A histidine sits in a loop of our target, with two glycines directly after it, so that a bulky, polar ring lies beside a stretch of bare backbone. The target is a peptidase C39-like domain-containing protein from Bacillota, and facing it is a 63-residue minibinder. Every interface here comes from a model, and every effect on binding is predicted from those structures rather than measured.

Here is the target: MRYYNQTNYPHVPYPTLTDLPELGRSDTTVRDAGCGLCASCMVVENMTGREFPLIDCLELSINVNANHSPGTDLTVLGPYIAERFDLDLVITDDPELLRAHLKKGYMAVACSAGDRPEEDYIGVFSHGGHFIAVVGIEEDGEHITVLDPSLMPDKYQEDGRRDKVIVNGNVLHTTMKVLAEDCRYREIKYYADGDFKKWLEQEEPDANKDRYFLFSPKASESR

And here is the starting binder: MKMTVKEYKEKYGKLEKVFEEYGLDDDTEVEVYEDAGIYIYVNKKNNTLRIYTGMRVVVVKLK

A model of the two together, with the target as the first chain:
């Protein structure tokens, strides 16, 4: 499997200029904010066999203004990737559509939501939100393979993660049940005009429940 | 890794307005570790502010 890890790029600028001023701006890097770029490159390359170098994905993201809080807006970037590689894209929060998609042999980027403290839930793929590549499913429709852009030593030995994910090299083995629970919506706040106090006081306002970005080859081959 | 708000500001030069907004003085202890995500919230069950800056996470107990 082709693999991109965001932690290998601590010096590659990837500014998120529409972000909260205090969290990261012009000096953010691929290490900080590049999970969506890495996951997209892995899906494209592993599913199509075509090259999609990380720097090309980064440049596309910036050119189409997808490089904003909380990192990469795949609702913006995804359609441009699909166009570039002659793919279809379906965006959904329904894990059953994801399961069916994977059973066809296609791949997806998933948006993991992170911790839900009021439920005492520990985020499996991240504490703060994350993009991952879902690259395979077994015939049982349940056991899946995942490529994680932020895989690090002992990441999956943490309590709340240890019994949910098996790490084998760069490949994670887990289940649709684990993934769907980790991708349950946690609201993402969008900025209000750079007023930090106003932003912090907002309720979780975002109706954006886009969890799974289902890429597939275009159906028409006859023409 | 534990440090004070003062040490954090000196090392990273960031989050000054966040610390100020929450009334966190320079002697306040923060915990810093690595995990993915860009987000900020208050966990009301244990009254902690959690700040995710990419691969650097800052956690601090609120009064």
């Amino acid at each position: 499997m082709r693999y991109y890890n965001q932690t290998n790029y601590p010096h590659v600028p990837y500014p998120t200029l529409t972000d909260l001023p205090e969290l990261g701006r012009s000096d953010t890097t691929v290490r900080d904010a590049g999970c969506g770029l890495c996951a997209s490159c892995m899906v494209v390359e592993n599913m199509t066999g075509r090259e999609f170098p990380l720097i090309d994905c980064l440049e596309l993201s910036i050119n189409v203004n997808a490089n904003h809080s909380p990192g990469t807006d795949l609702t913006v970037l995804g359609p441009y990737i699909a166009e570039r590689f002659d793919l279809d894209l379906v965006i959904t929060d329904d894990p059953e559509l994801l399961r069916a998609h994977l059973k066809k042999g296609y791949m997806a980027v998933a948006c993991s939501a992170g911790d839900r403290p009021e439920e005492d839930y520990i985020g499996v793929f991240s504490h703060g939100g994350h993009f991952i590549a879902v690259v395979g499913i077994e015939e049982d429709g349940e056991h899946i393979t995942v490529l994680d852009p932020s895989l690090m030593p002992d990441k999956y030995q943490e309590d709340g993660r240890r019994d949910k994910v098996i790490v084998n090299g760069n490949v994670l083995h887990t289940t649709m049940k684990v993934l769907a629970e980790d991708c349950r919506y946690r609201e993402i706040k969008y900025y209000a005009d750079g007023d930090f106090k106003k932003w912090l006081e907002q309720e979780e306002p975002d109706a954006n429940k886009d969890r799974y970005f289902l890429f597939s080859p275009k159906a028409s081959e006859s023409r | 890794m534990k440090m004070t708000v003062k040490e954090y500001k000196e090392k990273y030069g960031k989050l000054e307005k966040v610390f100020e907004e929450y009334g966190l003085d320079d002697d306040t202890e923060v915990e810093v570790y690595e995990d993915a995500g860009i987000y900020i919230y208050v966990n009301k069950k244990n009254n902690t502010l959690r700040i995710y800056t990419g691969m650097r996470v800052v956690v601090v107990k609120l009064k």

That histidine is the target's H127, and we begin beside it, with D to L at position 35 of the binder. The aspartate, in a loop, rests against target S126 and H127, hydrogen-bonds to the H127 backbone and forms a salt bridge with R161, although the like-charged E158 is close. The mutant ranks worse than the start. The model cannot place it reliably, plausibly because leucine can supply neither polar interaction.

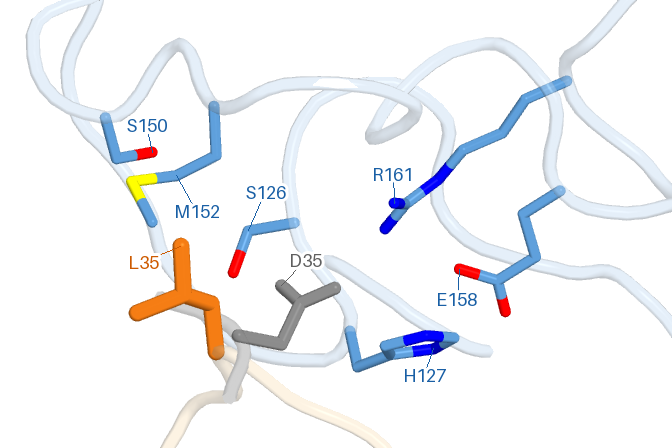
D to L at position 35, with the old side chain gray, the new one orange, and target residues including H127, E158 and R161 blue. Only one of the repeated predictions is pictured each time, with dashes for its possible hydrogen bonds; a bond that most other predictions lack is treated as absent in the text.

Next door is E to D at position 34, where the glutamate on the binder's second strand pairs with target R31. The mutation is predicted to be neutral, and we stay with the starting design. Aspartate keeps the salt bridge and touches target M152, so either length of acid seems to serve.

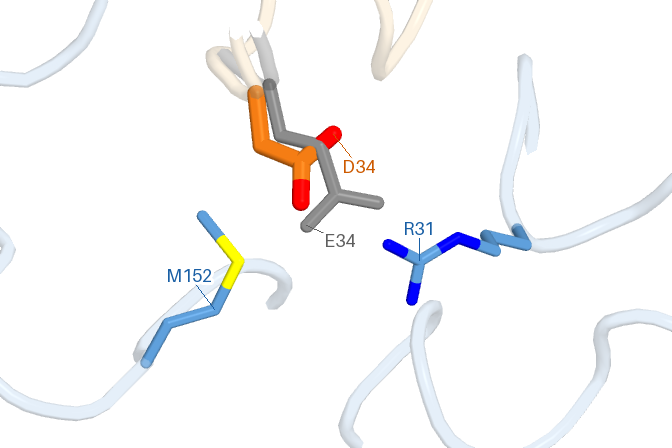
E to D at position 34, with target R31 and M152.

Now take T to K at position 53, a loop threonine that only grazes target L23 and D32. Predicted affinity falls. No dependable pose emerges, so we have no contacts to explain why.

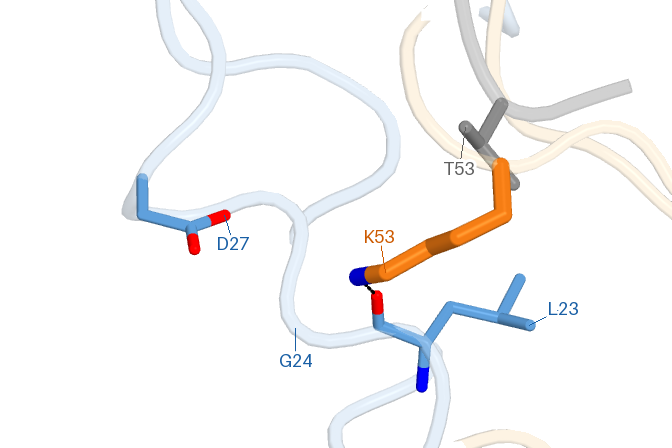
T to K at position 53, with target L23, G24 and D27.

On the third strand we try I to W at position 40. The isoleucine lies against a hydrophobic patch of the target, F196, W199 and L200. This mutant is predicted to bind better and becomes the running best. The binder shifts, and the tryptophan meets target L23, R25 and W199. Binder I38 and Y39 gain backbone hydrogen bonds to target G129 and G128, while the R31 salt bridge is lost. The large ring may favor a seating that pairs the backbones better.

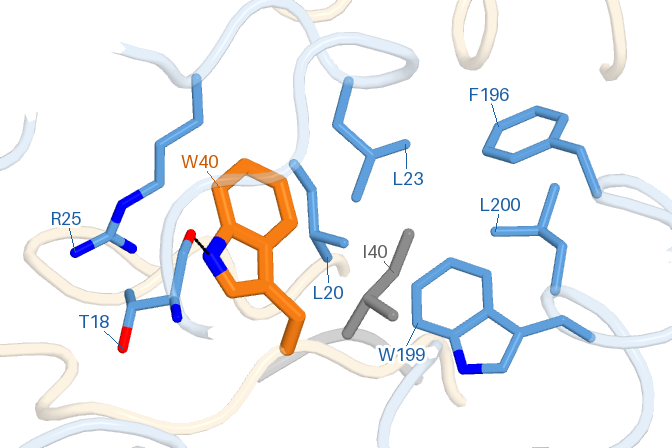
I to W at position 40, with target L23, R25, F196, W199 and L200.

Two mutations come together: V to F at position 42 and Y to L at position 52. The valine touches target L200; the tyrosine, on the fourth strand, hydrogen-bonds to target D115 and contacts P117 and H127. The pair is predicted to be harmful. With no trustworthy pose and two changes at once, we cannot assign the blame.

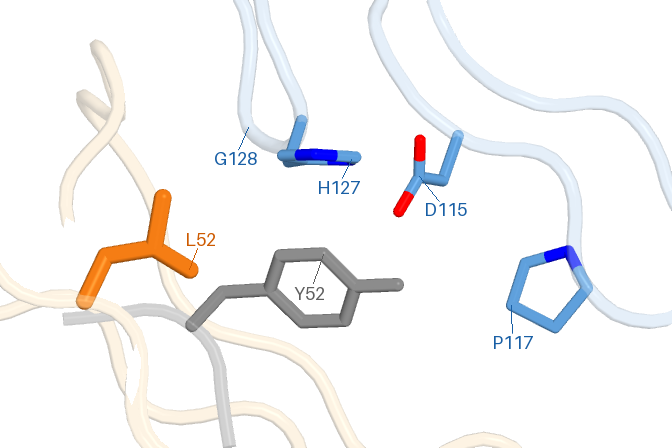
Y to L at position 52, with target D115, P117, H127 and G128.

Another pair is V to I at position 18 and Y to G at position 39. The valine, in the second helix, now has no lasting contact, while the tyrosine lies against target P70, G128, G129 and I188. Predicted affinity rises, and we carry both forward. The isoleucine reaches target F196, and the glycine just brushes R186, I188 and K189. The binder moves again, restoring the R31 salt bridge and bonding its I38 backbone to target R186. Removing the ring may let the strand settle, though neither mutation is tested alone.

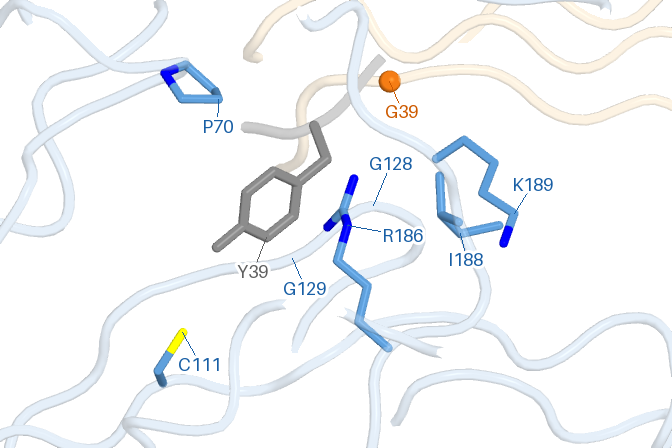
Y to G at position 39, with target P70, G128, R186, I188 and K189.

Consider R to H at position 50, a fourth-strand arginine with no persistent contact with the target. The mutant ranks better and takes over as the running best. Histidine finds no steady partner either, and binder K17 loses touch with target E22. The contacts do not explain this gain.

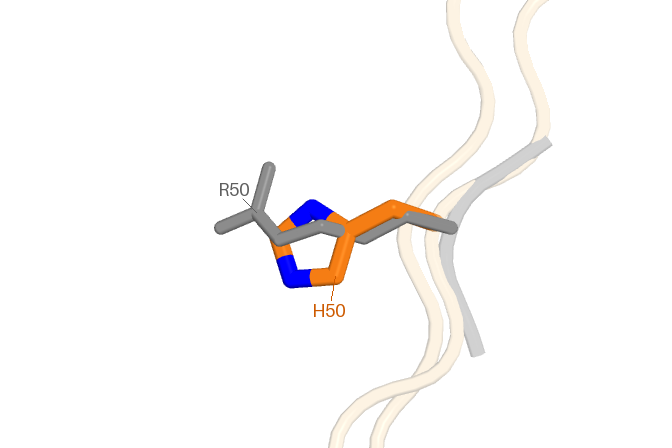
R to H at position 50, with no target residue near enough to draw.

Back in the second helix comes E to D at position 21, where the glutamate hydrogen-bonds to target Y191. This is predicted to be deleterious. Aspartate holds no stable contact, probably because it is one carbon too short, and the bond from binder I38 to target R186 also goes.

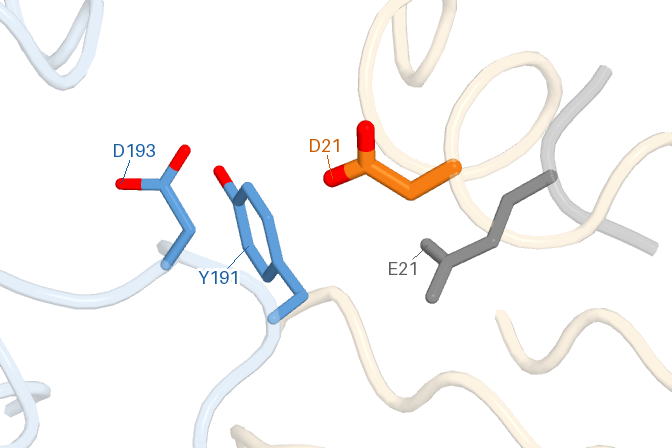
E to D at position 21, with target Y191 and D193.

What about G to W at position 39, where the glycine skims target R186, I188 and K189? The mutant is predicted to bind far worse. Tryptophan finds target G128, F196 and W199, but the binder is displaced, and its W40 loses both packing and a backbone hydrogen bond with target K189. Bulk here apparently buys side-chain contacts at the cost of backbone pairing.

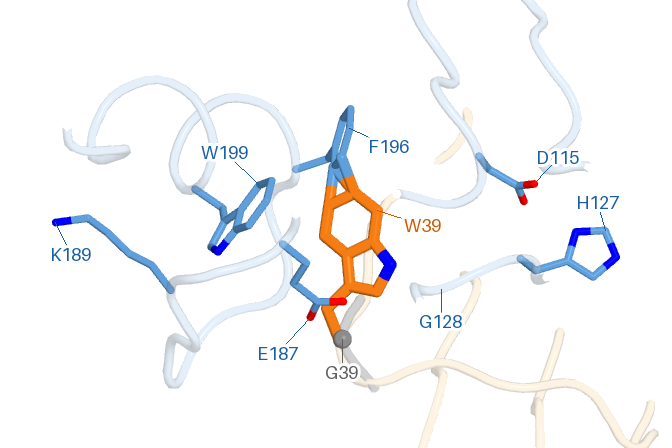
G to W at position 39, with target G128, K189, F196 and W199.

We then combine Y to N at position 41 with M to R at position 55. The tyrosine, on the third strand, leans on target P117 and I188; the methionine, in a loop, lies against target R31, S150 and M152. Predicted affinity falls steeply. Asparagine scarcely reaches P117 and E187 of the target, and arginine gains a salt bridge to target D32 but brings its positive charge near R31. Lost packing, repulsion or both could be responsible.

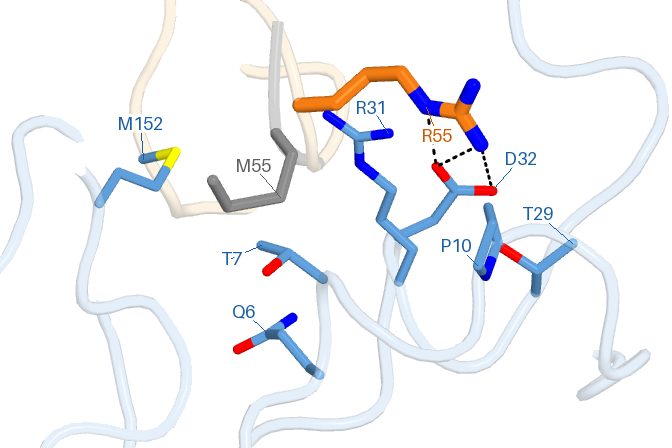
M to R at position 55, with target R31, D32 and M152.

Next is Y to E at position 52. In the running best, this tyrosine hydrogen-bonds to target D115 and covers H127, G128 and I188. The mutation is predicted to be strongly deleterious. Glutamate still touches G128 and forms a salt bridge with target R186, but the binder shifts and loses backbone bonds to G128, G129 and K189. The tyrosine probably helps hold those backbones in register.

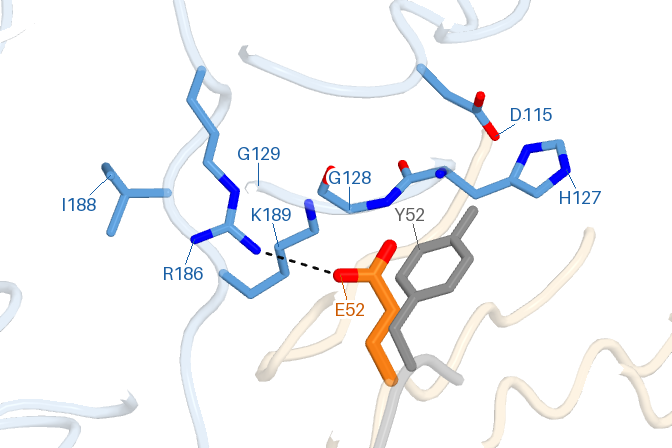
Y to E at position 52, with target H127, G128, G129, R186 and K189.

Now we try M to D at position 55, replacing the methionine that rests on target R31, S150 and M152. This mutant ranks worse. Aspartate pairs with R31 but sits near the target's negative D32, and no longer reaches S150 or M152. With opposite charges adjacent on the target, either charge on the binder meets a repelling neighbor, which may be why neutral methionine suits the spot.

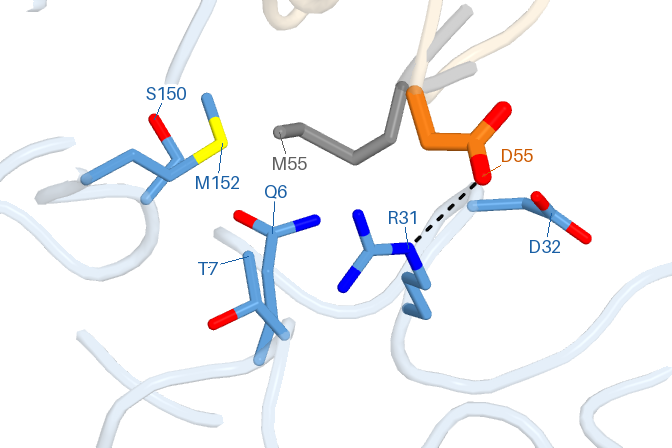
M to D at position 55, with target R31, D32, S150 and M152.

With G to E at position 39, we return to the glycine in light contact with target R186, I188 and K189. Predicted affinity falls sharply. Glutamate makes a salt bridge to R186, touches I188 and bonds through its backbone to target G128, but the binder moves and its A36 loses its own bond to G128. As with tryptophan, a side chain here seems to force a less favorable seating.

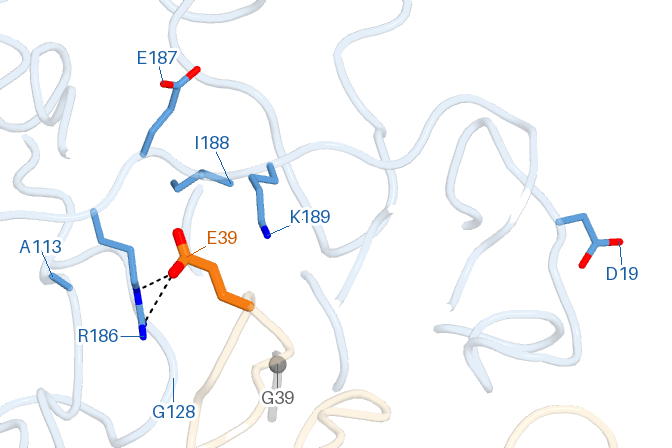
G to E at position 39, with target G128, R186, I188 and K189.

Then comes D to S at position 35, where the aspartate still engages target H127 and R161, close to E158. The mutant ranks far worse. Serine keeps the hydrogen bond and packing with H127 but has no salt bridge, and binder W40 slips off target Y190 and Y191. Both leucine and serine remove the negative charge, suggesting that pairing with R161 outweighs any repulsion from E158.

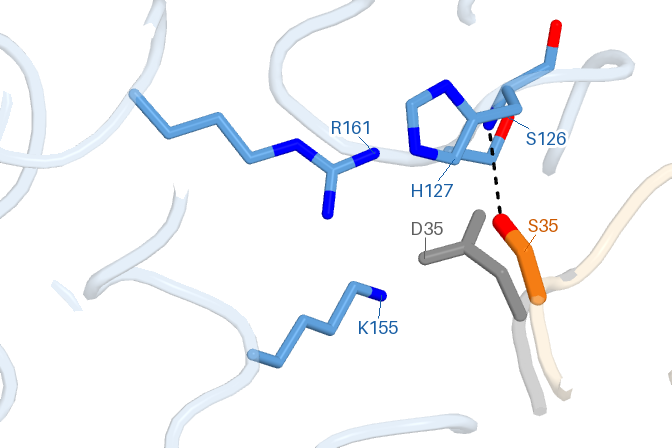
D to S at position 35, with target S126, H127 and R161.

We exchange one aromatic for another with Y to W at position 52, the tyrosine that meets target D115, H127, G128 and I188. This is predicted to be very harmful. Tryptophan keeps the packing partners but lacks the hydrogen bond to D115. That loss may contribute, though the fit of the larger ring could matter as much or more.

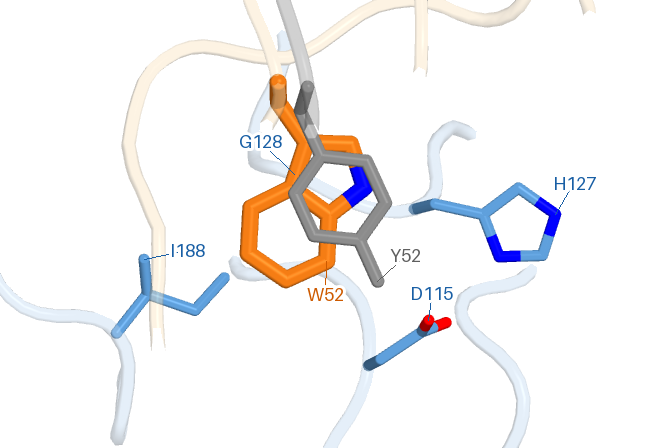
Y to W at position 52, with target D115, H127, G128 and I188.

In the loop before the third strand, we make G to T at position 37. This glycine shares a backbone hydrogen bond with target G129. The mutant is predicted to bind much worse. The model settles on no convincing arrangement; perhaps the turn needs backbone angles or a close approach that glycine allows and branched threonine resists.

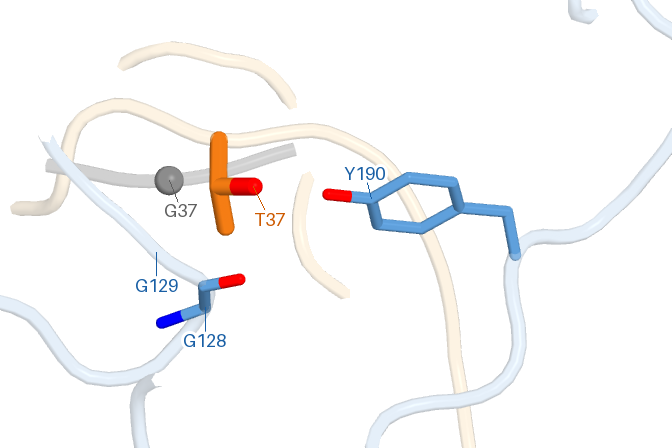
G to T at position 37, with target G128, G129 and Y190.

Now take Y to Q at position 41, where the tyrosine contacts target P117 and I188. The mutation is predicted to be beneficial, and we keep it. Glutamine retains both contacts, and binder N43 joins it on P117. Its extra length may preserve packing that asparagine could not, although that mutant carried a second change. Why it beats tyrosine is unclear. Notice that binder Y52 loses its hydrogen bond to target D115 here, so that bond appears dispensable.

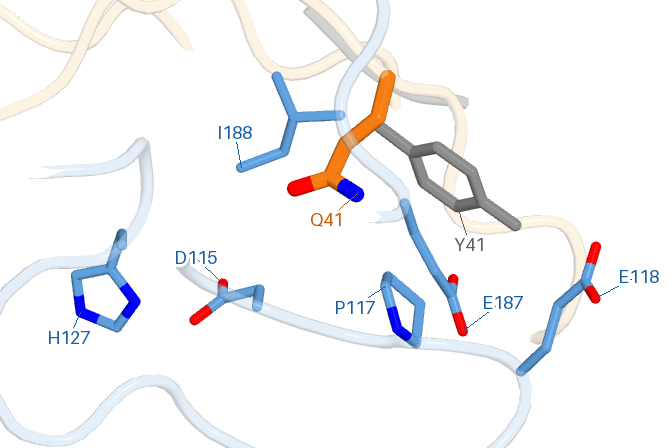
Y to Q at position 41, with target D115, P117 and I188.

This is our best design overall, and it ranks far better than the start, with a confidently modelled interface. It carries V to I at position 18, Y to G at position 39, I to W at position 40, Y to Q at position 41 and R to H at position 50.

Here is its sequence: MKMTVKEYKEKYGKLEKIFEEYGLDDDTEVEVYEDAGIGWQVNKKNNTLHIYTGMRVVVVKLK

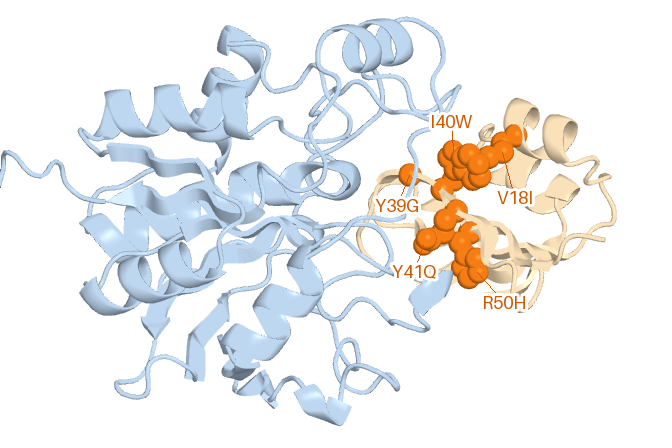
The whole final complex, with the target pale blue, the binder pale orange and side chains that differ from the start as orange spheres.

So what does this target want? The predictions favor backbone pairing, with binder A36, G37 and I38 bonded to the two glycines after the target's H127, and binder W40 bonded to target K189. They favor glycine at positions 37 and 39, and a large aromatic at position 40, which ends up against target K189, Y190 and Y191.

Around that core, they favor aspartate at position 35 for target R161, an acid of either length at position 34 for R31, and glutamate over aspartate at position 21. For packing, they prefer tyrosine at position 52 against target H127, G128 and I188, glutamine at position 41 against P117 and I188, and uncharged methionine at position 55 against R31 and M152.

They argue against adding side chains at either binder glycine, removing the charge at position 35, replacing the tyrosine at position 52, or placing lysine at position 53 or a charge at position 55. In these models, a new salt bridge is a poor trade when it disturbs the backbone pairing.